The target was peptidase M15A from Synergistales, possibly a single domain of it: MDDNDIRIAPHFSLREFQCPCCLTVRLQPELLSRLEALRGRWGPLRITSGYRCPRHNSEVGGVPRSRHMKGAAADVVVSRNRQELFCAVAREEGFESILPYRDRGFVHLAV

The starting binder was an antibody Fv, with heavy and light variable domains: VH: QVQLQQSGAELARPGASVKLSCKATGYTFTDYLIQWVKQRPGQGMEWIGAISPDTGNTRYTQKFKGKATLTADKSSSTAFMQLRSLASEDSAVYYCARVRFINDPPYFAYWGQGTTLTVSS VL: QAVVTQESALTTSPGETVTLTCRSSTGSELDLIFVNWVQEKPDHLFTGLIGGATNRAPGVPARFSGSLIGDKAALTITGAQTEDEAIYFCALDDHHIFVFGGGTKLTVL

The two are predicted to dock like this:
Amino acid sequence: MDDNDIRIAPHFSLREFQCPCCLTVRLQPELLSRLEALRGRWGPLRITSGYRCPRHNSEVGGVPRSRHMKGAAADVVVSRNRQELFCAVAREEGFESILPYRDRGFVHLAV
Amino acid sequence: QVQLQQSGAELARPGASVKLSCKATGYTFTDYLIQWVKQRPGQGMEWIGAISPDTGNTRYTQKFKGKATLTADKSSSTAFMQLRSLASEDSAVYYCARVRFINDPPYFAYWGQGTTLTVSS
Amino acid sequence: QAVVTQESALTTSPGETVTLTCRSSTGSELDLIFVNWVQEKPDHLFTGLIGGATNRAPGVPARFSGSLIGDKAALTITGAQTEDEAIYFCALDDHHIFVFGGGTKLTVL
């Protein structure tokens, strides 16, 4: 059954956070709340990676104990030249970890 | 070697159902989704949906909800697609495929050979 | 759901550079970032070429490259070869729902 096509916040559906290899999702409320706040200041956000099951995390080179495996992290598409500004806005919204990946075009956000 | 071996050609009457198969070898079947794609001449390709053999979770393009049903059998490492209420527009070649995720965004790394379905009016 | 548009056919010659394009009906650049490119050769032989708009799959020749140009995704073949004659599909990845284009028939003469 495809339960992930459910809007869970004004600007996000659960499907945006699902693991692409098993279609399972975990999402911590704190992460969602901070992403909504960030979206309100920045504009539309494209989640490239949300929850990762252990197998998917290993396949994509994620670290052991990645917060993606706890539903506590999201990678957001941000072009190389906008990442500095994006990270500054994200810091103001209280993300615990903010890691830009300039050559890969995303910023990792974790709570 | 990863291989996706699909079932043979099907001939069906309008209104019937058909069940197509895709047997996976060369990898752990439950680790990856099986994707399904429809190809008709002049229509390009249409993504139908995907199934997780591990969880049984499915996704479908809206057009194929109610038309296609995806299932998987872990013991035989085989994915299935059932098409219902067949009509002439269901005549196509149907592929199963698998994406790969190795430190890079996904791509369609492995494809079955296709199954031709002909729905005769 | 988005509609993905590609050129129906292009002709090139060996050694030439040719660029195939892929456009989404929504016009959003966020939709194009995860475009996949797939090659179909005769007898339904499919090969994944590009993922994430720009990332060449392992084993794919270096003459194939993916890029974003304005509001389009592009597949460029630098120094086309006769074996590159094929149909090329792009697929938009919309949160693990894929939308394919109609395909571009590339002829190499």
């Amino acid at each position: 059954m495809d339960d992930n096509d459910i809007r869970i916040a004004p600007h996000f559906s659960l499907r945006e956070f699902q693991c692409p290899c098993c279609l399972t999702v975990r999402l911590q409320p704190e992460l969602l709340s901070r992403l909504e706040a960030l979206r309100g200041r920045w504009g539309p956000l494209r989640i490239t990676s949300g929850y990762r099951c252990p197998r998917h995390n290993s396949e994509v080179g994620g670290v052991p104990r990645s917060r993606h495996m706890k539903g506590a992290a999201a990678d957001v598409v941000v072009s190389r030249n906008r990442q500095e500004l994006f990270c500054a806005v994200a810091r103001e919204e209280g993300f615990e970890s903010i890691l830009p990946y300039r050559d890969r075009g995303f910023v990792h956000l974790a709570v | 070697q990863v291989q996706l071996q699909q079932s043979g050609a099907e001939l069906a009457r309008p209104g019937a159902s058909v069940k197509l198969s895709c047997k996976a070898t060369g990898y752990t079947f439950t680790d990856y989704l099986i994707q399904w794609v429809k190809q008709r001449p002049g229509q390009g390709m249409e993504w139908i949906g995907a199934i997780s053999p591990d969880t049984g979770n499915t996704r479908y393009t809206q057009k194929f909800k109610g038309k296609a049903t995806l299932t998987a059998d872990k013991s035989s490492s085989t994915a299935f697609m059932q098409l219902r209420s067949l009509a002439s527009e269901d005549s196509a070649v149907y592929y199963c495929a698998r994406v790969r995720f190795i430190n890079d965004p996904p791509y369609f790394a492995y494809w079955g050979q296709g199954t031709t379905l002909t729905v005769s009016s | 759901q988005a509609v993905v548009t590609q050129e129906s056919a292009l002709t090139t010659s060996p050694g030439e550079t040719v660029t195939l394009t892929c456009r989404s009906s929504t016009g959003s650049e966020l939709d194009l970032i995860f475009v996949n490119w797939v090659q179909e050769k005769p007898d339904h032989l499919f090969t994944g070429l590009i993922g994430g708009a720009t990332n060449r799959a392992p084993g794919v020749p270096a003459r194939f490259s993916g890029s974003l140009i304005g509001d389009k995704a592009a597949l460029t073949i630098t120094g086309a070869q006769t074996e590159d004659e094929a149909i090329y599909f792009c697929a938009l990845d919309d949160h693990h729902i894929f939308v394919f284009g109609g395909g571009t028939k590339l002829t190499v003469l």

We number residues sequentially along each chain rather than by an antibody convention, and any residue without a heavy-chain or light-chain label is the target's. All structures and binding changes came from computer prediction, and none was measured at the bench.

The site had two sides. The heavy chain lay over the target's loop from Pro20 to Leu23 and a helix carrying Arg55, His56 and Glu59. The light chain met Arg15, Glu16, Arg46, Thr48 and Val77. Each variant was built on the baseline, the best design up to that point.

## Variant 1

We began with heavy-chain Asn103→Asp + light-chain Phe34→Leu. The asparagine, in CDR-H3, grazed Val60 and Arg104, while the CDR-L1 phenylalanine rested against Arg46, Thr48 and Val77. With this pair, the binder ended up with about the same predicted binding, so the baseline stayed.

The aspartate found no steady partner, and the leucine reached only Arg46. The contacts did not explain why these losses cost so little.

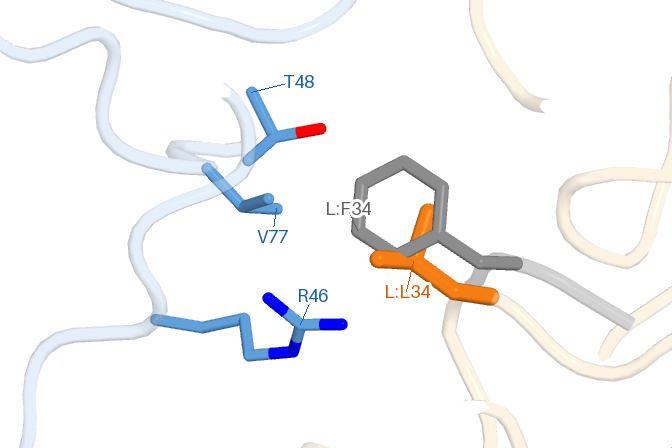
Light-chain Phe34→Leu beside Arg46, Thr48 and Val77, with the old side chain gray, the new one orange and the target's residues blue. In every panel, a dashed line is a polar contact in that particular model; some don't hold up in repeat predictions, and the text doesn't count them.

## Variant 2

Next came heavy-chain Leu33→Tyr, in CDR-H1, where the leucine sat against Pro20, Cys21 and Leu23. This variant was predicted to bind far less strongly and was dropped.

The complex could not be modelled with confidence, leaving no new contacts to inspect. Plausibly, a large, rigid ring did not fit so close to the target's loop.

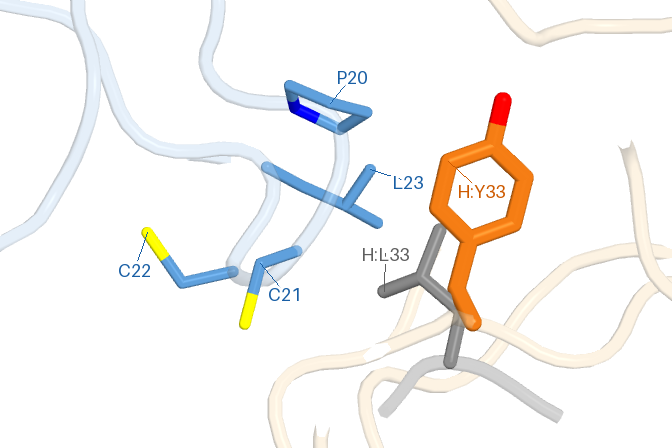
Heavy-chain Leu33→Tyr with the target's Pro20, Cys21, Cys22 and Leu23.

## Variant 3

Light-chain Asp31→Asn + Asp93→Asn neutralized two acids near Arg46. The first only brushed that arginine, and the second hydrogen-bonded to it through its own backbone. In silico, affinity fell far below the baseline's.

Light-chain Asn31 gained a hydrogen bond to Arg46, but light-chain Asn93 hardly reached it, and light-chain Ile97 came off Arg15. Removing two negative charges beside an arginine probably weakened the attraction, though their shares could not be separated.

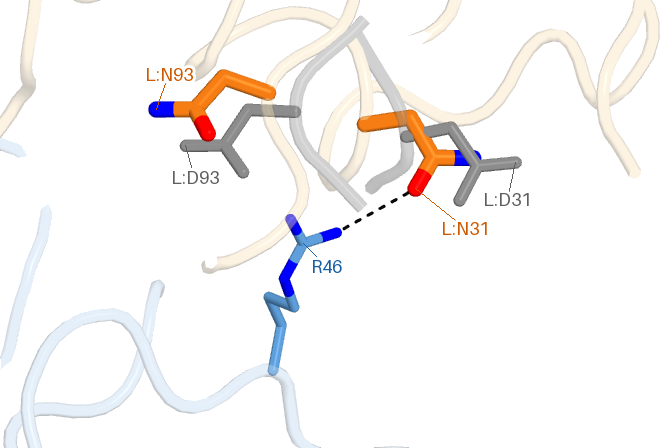
Light-chain Asp31→Asn + Asp93→Asn around the target's Arg46.

## Variant 4

Heavy-chain Leu33→Ala + Asp104→Thr changed the leucine against Pro20, Cys21 and Leu23, along with a CDR-H3 aspartate that had no stable contact. When both were introduced, predicted binding improved, and this became the baseline.

The alanine still met Leu23 and made a backbone-to-backbone hydrogen bond with Cys21, while the threonine skimmed Thr48. Heavy-chain Asn57 also gained a hydrogen bond to Thr24. A small side chain may have let the backbones approach, which would fit the tyrosine result, although the threonine could also have helped.

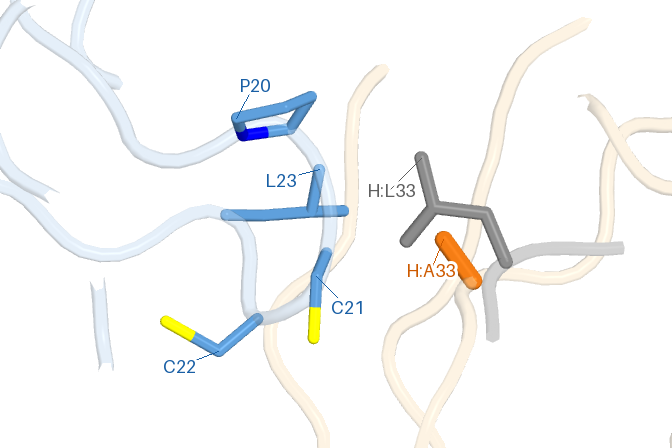
Heavy-chain Leu33→Ala next to the target's Pro20, Cys21, Cys22 and Leu23.

## Variant 5

Heavy-chain Asn57→Ile replaced a CDR-H2 residue that hydrogen-bonded to Thr24 and the backbone of Cys22. The substitution was expected to leave the complex about as strong, and it was not kept.

The isoleucine leaned on Leu23 and Thr24, apparently trading hydrogen bonds for nonpolar contact of similar value. Salt bridges were traded too: heavy-chain Arg59 gained one with Asp2, and heavy-chain Lys65 lost one with Asp3.

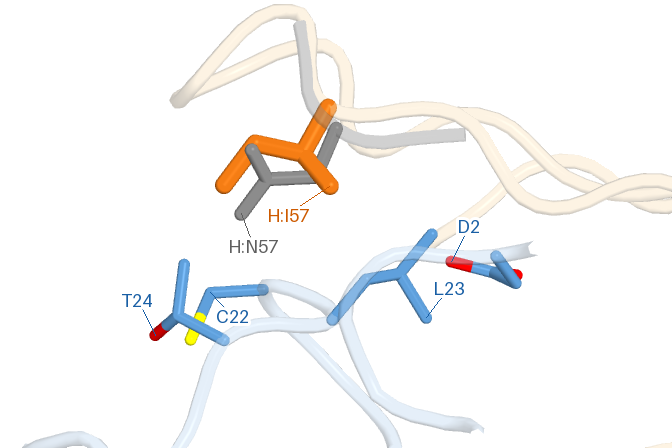
Heavy-chain Asn57→Ile near the target's Cys22, Leu23 and Thr24.

## Variant 6

In heavy-chain Tyr32→Met + Asp54→Leu, the original tyrosine lay against Glu59 and hydrogen-bonded to it, and the aspartate formed a salt bridge with Arg55. In predicted binding, the advantage went to the baseline.

The methionine contacted Pro20 and Cys21 instead, and the leucine only grazed Cys22 and Arg55. Two charged residues on the helix had lost polar partners, which probably outweighed the contacts gained elsewhere.

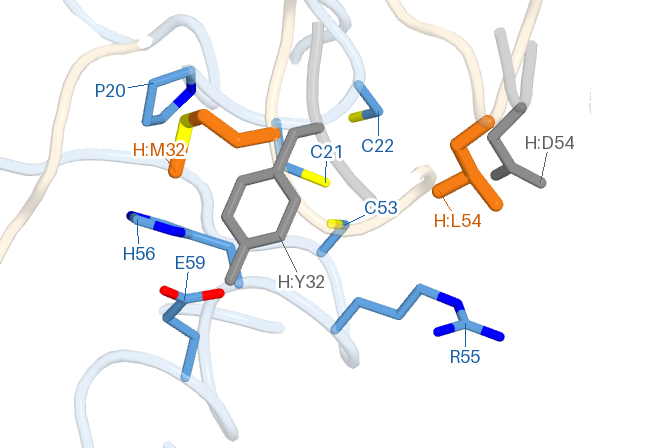
Heavy-chain Tyr32→Met + Asp54→Leu with target residues including Pro20, Cys21, Arg55 and Glu59.

## Variant 7

Heavy-chain Tyr32→Val + light-chain Asp93→Gly altered the hydrogen-bond partner of Glu59 and a residue whose backbone bonded to Arg46. Here the binder ended up with far worse predicted binding.

No reliable arrangement of the complex emerged. Valine cannot hydrogen-bond through its side chain, and glycine removes a charge and may have loosened CDR-L3. Either could have been responsible.

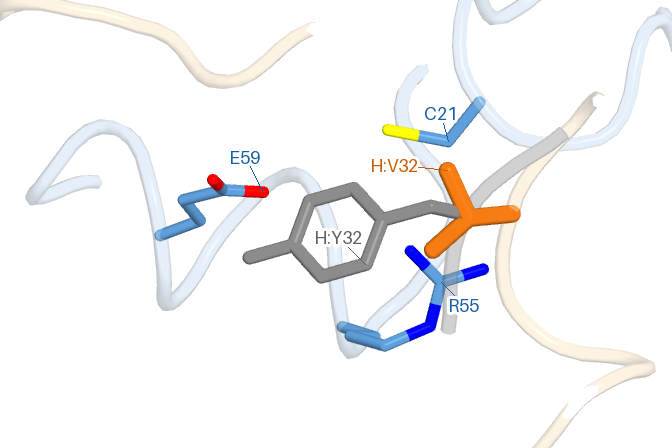
Heavy-chain Tyr32→Val with the target's Cys21, Arg55 and Glu59.

## Variant 8

Heavy-chain Pro105→Phe changed a CDR-H3 residue with no consistent target contact. The variant was predicted to bind more strongly and became the baseline.

The phenylalanine made only glancing contact with Thr48 and Arg104, but its neighbours found new interactions. Heavy-chain Arg100 formed a salt bridge with Glu59, and the backbone of heavy-chain Phe101 hydrogen-bonded to it, while heavy-chain Tyr32 let go. The benefit was probably indirect, with the loop settling differently once the proline was gone.

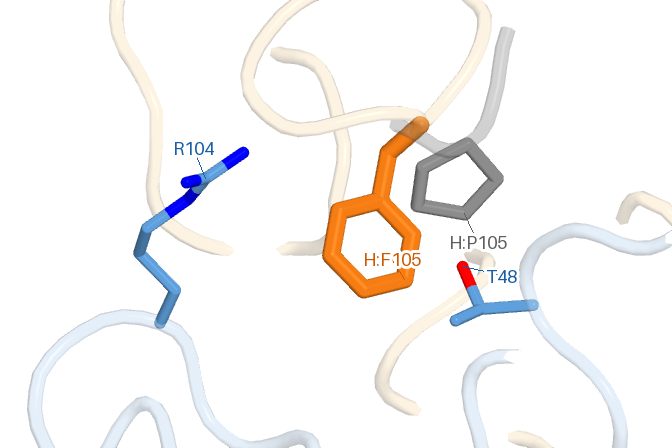
Heavy-chain Pro105→Phe near the target's Thr48 and Arg104.

## Variant 9

Then came heavy-chain Tyr32→His + Asp54→Glu. The tyrosine now only brushed Cys21 and Glu59, and the aspartate still paired with Arg55. In silico, affinity improved over the baseline, and both substitutions were carried forward.

The histidine hydrogen-bonded to Glu59, and the glutamate lay along Arg55 without a salt bridge. Unlike variant 6, this pair kept polar groups facing the charged helix, which may have suited it. Yet heavy-chain Asp31 lost a salt bridge to Arg55, and both new CDR-H3 bonds to Glu59 disappeared, so the contacts explained the gain only partly.

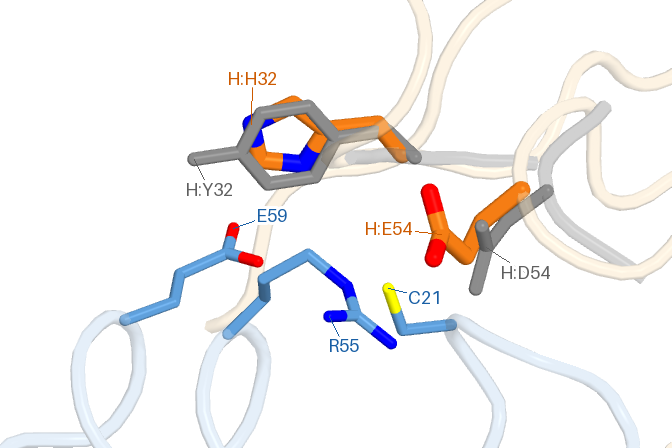
Heavy-chain Tyr32→His + Asp54→Glu beside the target's Cys21, Arg55 and Glu59.

## Variant 10

Heavy-chain Asp31→Ser + light-chain His95→Phe replaced an acid resting on Arg55 and a CDR-L3 histidine that touched Glu16 and Arg46 while its backbone bonded to Arg15. When these went into the baseline, modelled binding declined.

The phenylalanine kept the histidine's contacts, but the serine scarcely reached Cys21 and Arg55. Although heavy-chain Glu54 picked up a salt bridge to Arg55, losing a nearby charge, or putting a nonpolar ring among charged residues, may have cost more.

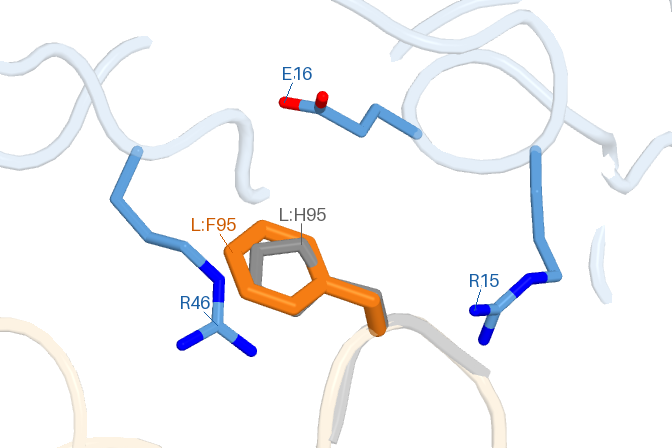
Light-chain His95→Phe among the target's Arg15, Glu16 and Arg46.

## Variant 11

Light-chain Leu30→Glu + His95→Phe combined the same histidine substitution with a change to the CDR-L1 leucine covering Pro44, Arg46 and Val77. The pair was expected to weaken the complex and was set aside.

The glutamate kept only Val77 and formed no salt bridge with Arg46, suggesting that nonpolar contact served better here. Heavy-chain His32 also lost its bond to Glu59. The phenylalanine again preserved its contacts, and since it was never tried alone, its role remained uncertain.

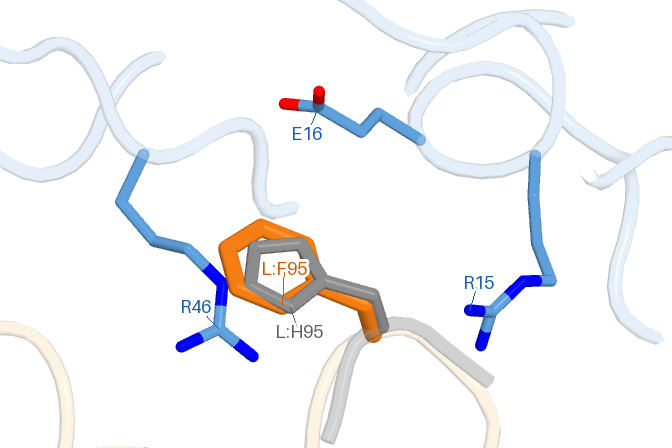
Light-chain His95→Phe in this variant, with the target's Arg15, Glu16 and Arg46.

## Variant 12

In heavy-chain Thr55→Tyr + light-chain Phe34→His, the threonine had hydrogen-bonded to the backbone of Cys22, and the phenylalanine had spanned Arg46, Thr48 and Val77. The predicted comparison favored the baseline.

The tyrosine rested on Cys22 and Thr24 without that bond, and heavy-chain Asn57 lost its bond to Thr24. The histidine gained a hydrogen bond to Arg46 but gave up Val77. Variant 1 had tolerated losing Val77 at this position, so the disturbed CDR-H2 seemed the likelier cause, though neither substitution was isolated.

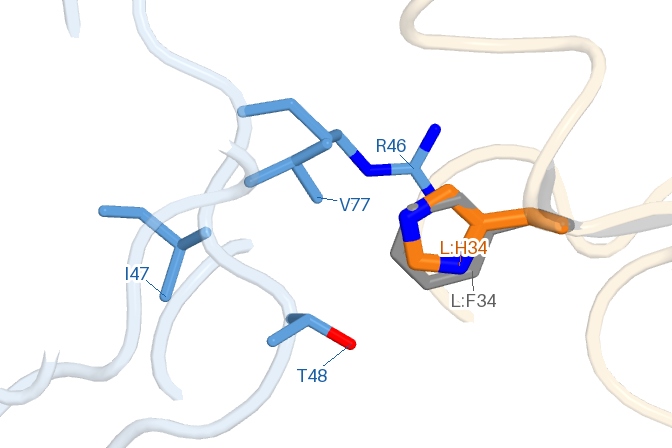
Light-chain Phe34→His beside the target's Arg46, Ile47, Thr48 and Val77.

## Variant 13

Heavy-chain Arg59→Tyr + Phe101→Ile changed two well-connected residues. The arginine touched Asp3, Asn4 and Leu23, and hydrogen-bonded to Gln18 and the Leu23 backbone. The phenylalanine contacted Pro20, His56, Glu59 and Val60. With this pair, the binder ended up far weaker in the prediction.

The tyrosine met Asp5 and Arg15 instead, hydrogen-bonding to the former, and the isoleucine retained only His56 and Val60. Both had lost their hold on the stretch from Gln18 to Leu23, a likely reason for so large a drop.

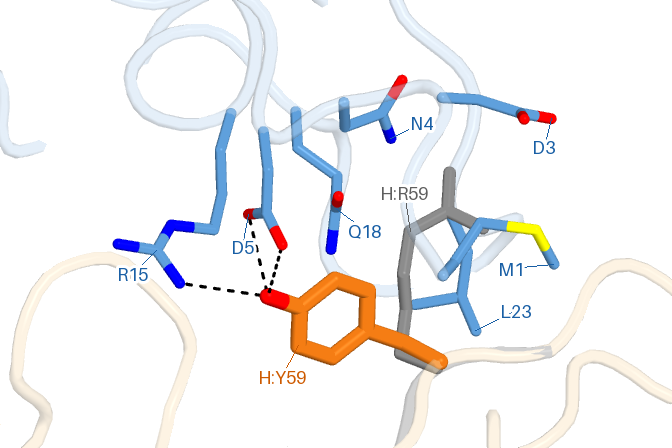
Heavy-chain Arg59→Tyr with target residues including Asp3, Asp5, Arg15, Gln18 and Leu23.

## Variant 14

Heavy-chain Ser52→Asn + Thr58→Ala changed a serine tucked against Cys22 and Leu23 and a threonine that skimmed Asp3 and Leu23. This variant was predicted to bind less strongly than the baseline.

The asparagine added a hydrogen bond to the Cys21 backbone, and the alanine stayed peripheral. However, heavy-chain Thr55 lost its bond to Cys22, and heavy-chain His32 its bond to Glu59. The larger asparagine may have displaced its neighbours, though the alanine could have contributed.

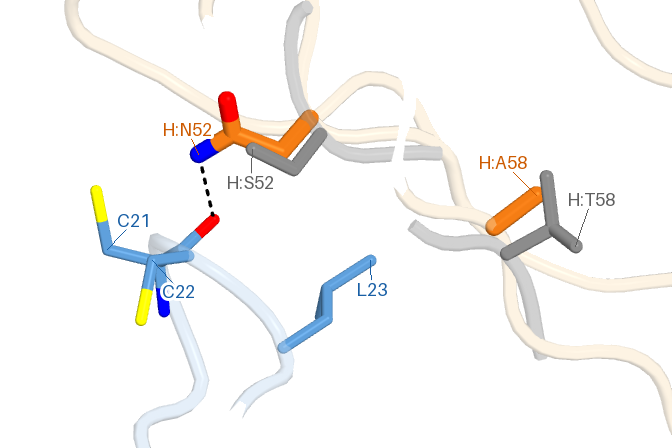
Heavy-chain Ser52→Asn + Thr58→Ala alongside the target's Cys21, Cys22 and Leu23.

## The final design

The best design overall was variant 9, carrying heavy-chain Tyr32→His + Leu33→Ala + Asp54→Glu + Asp104→Thr + Pro105→Phe. Its interface was modelled confidently, and its predicted binding was far better than the starting antibody's.

Its sequences were: VH: QVQLQQSGAELARPGASVKLSCKATGYTFTDHAIQWVKQRPGQGMEWIGAISPETGNTRYTQKFKGKATLTADKSSSTAFMQLRSLASEDSAVYYCARVRFINTFPYFAYWGQGTTLTVSS VL: QAVVTQESALTTSPGETVTLTCRSSTGSELDLIFVNWVQEKPDHLFTGLIGGATNRAPGVPARFSGSLIGDKAALTITGAQTEDEAIYFCALDDHHIFVFGGGTKLTVL

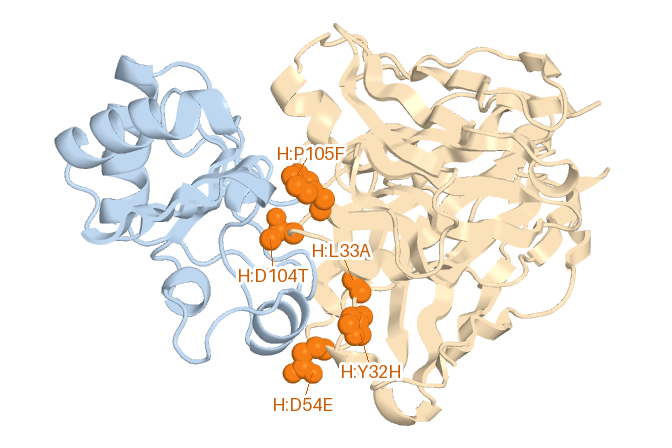
The whole final complex, with the target pale blue, the binder pale orange and the side chains that differ from the start as orange spheres.

So what did this target want? Most substitutions came in pairs, so preferences at single positions remain inferences. Against the loop from Pro20 to Thr24, the predictions favored small residues at heavy-chain 33 and 52, with heavy-chain Thr55 and Arg59 hydrogen-bonding to the target's backbone. Heavy-chain 57 accepted asparagine or isoleucine. Facing the helix, they favored a hydrogen-bond donor at heavy-chain 32 for Glu59, acids at heavy-chain 31 and 54 near Arg55, and a broad aromatic ring at heavy-chain 101. Further along CDR-H3, phenylalanine was preferred to proline at 105.

Around Arg46 and Val77, the predictions favored keeping light-chain Asp31 and Asp93, nonpolar light-chain Leu30 and, more tentatively, light-chain His95. They argued against bulk beside the target's loop, against neutralizing the acids near its arginines, and against nonpolar replacements for the polar residues facing its charged helix.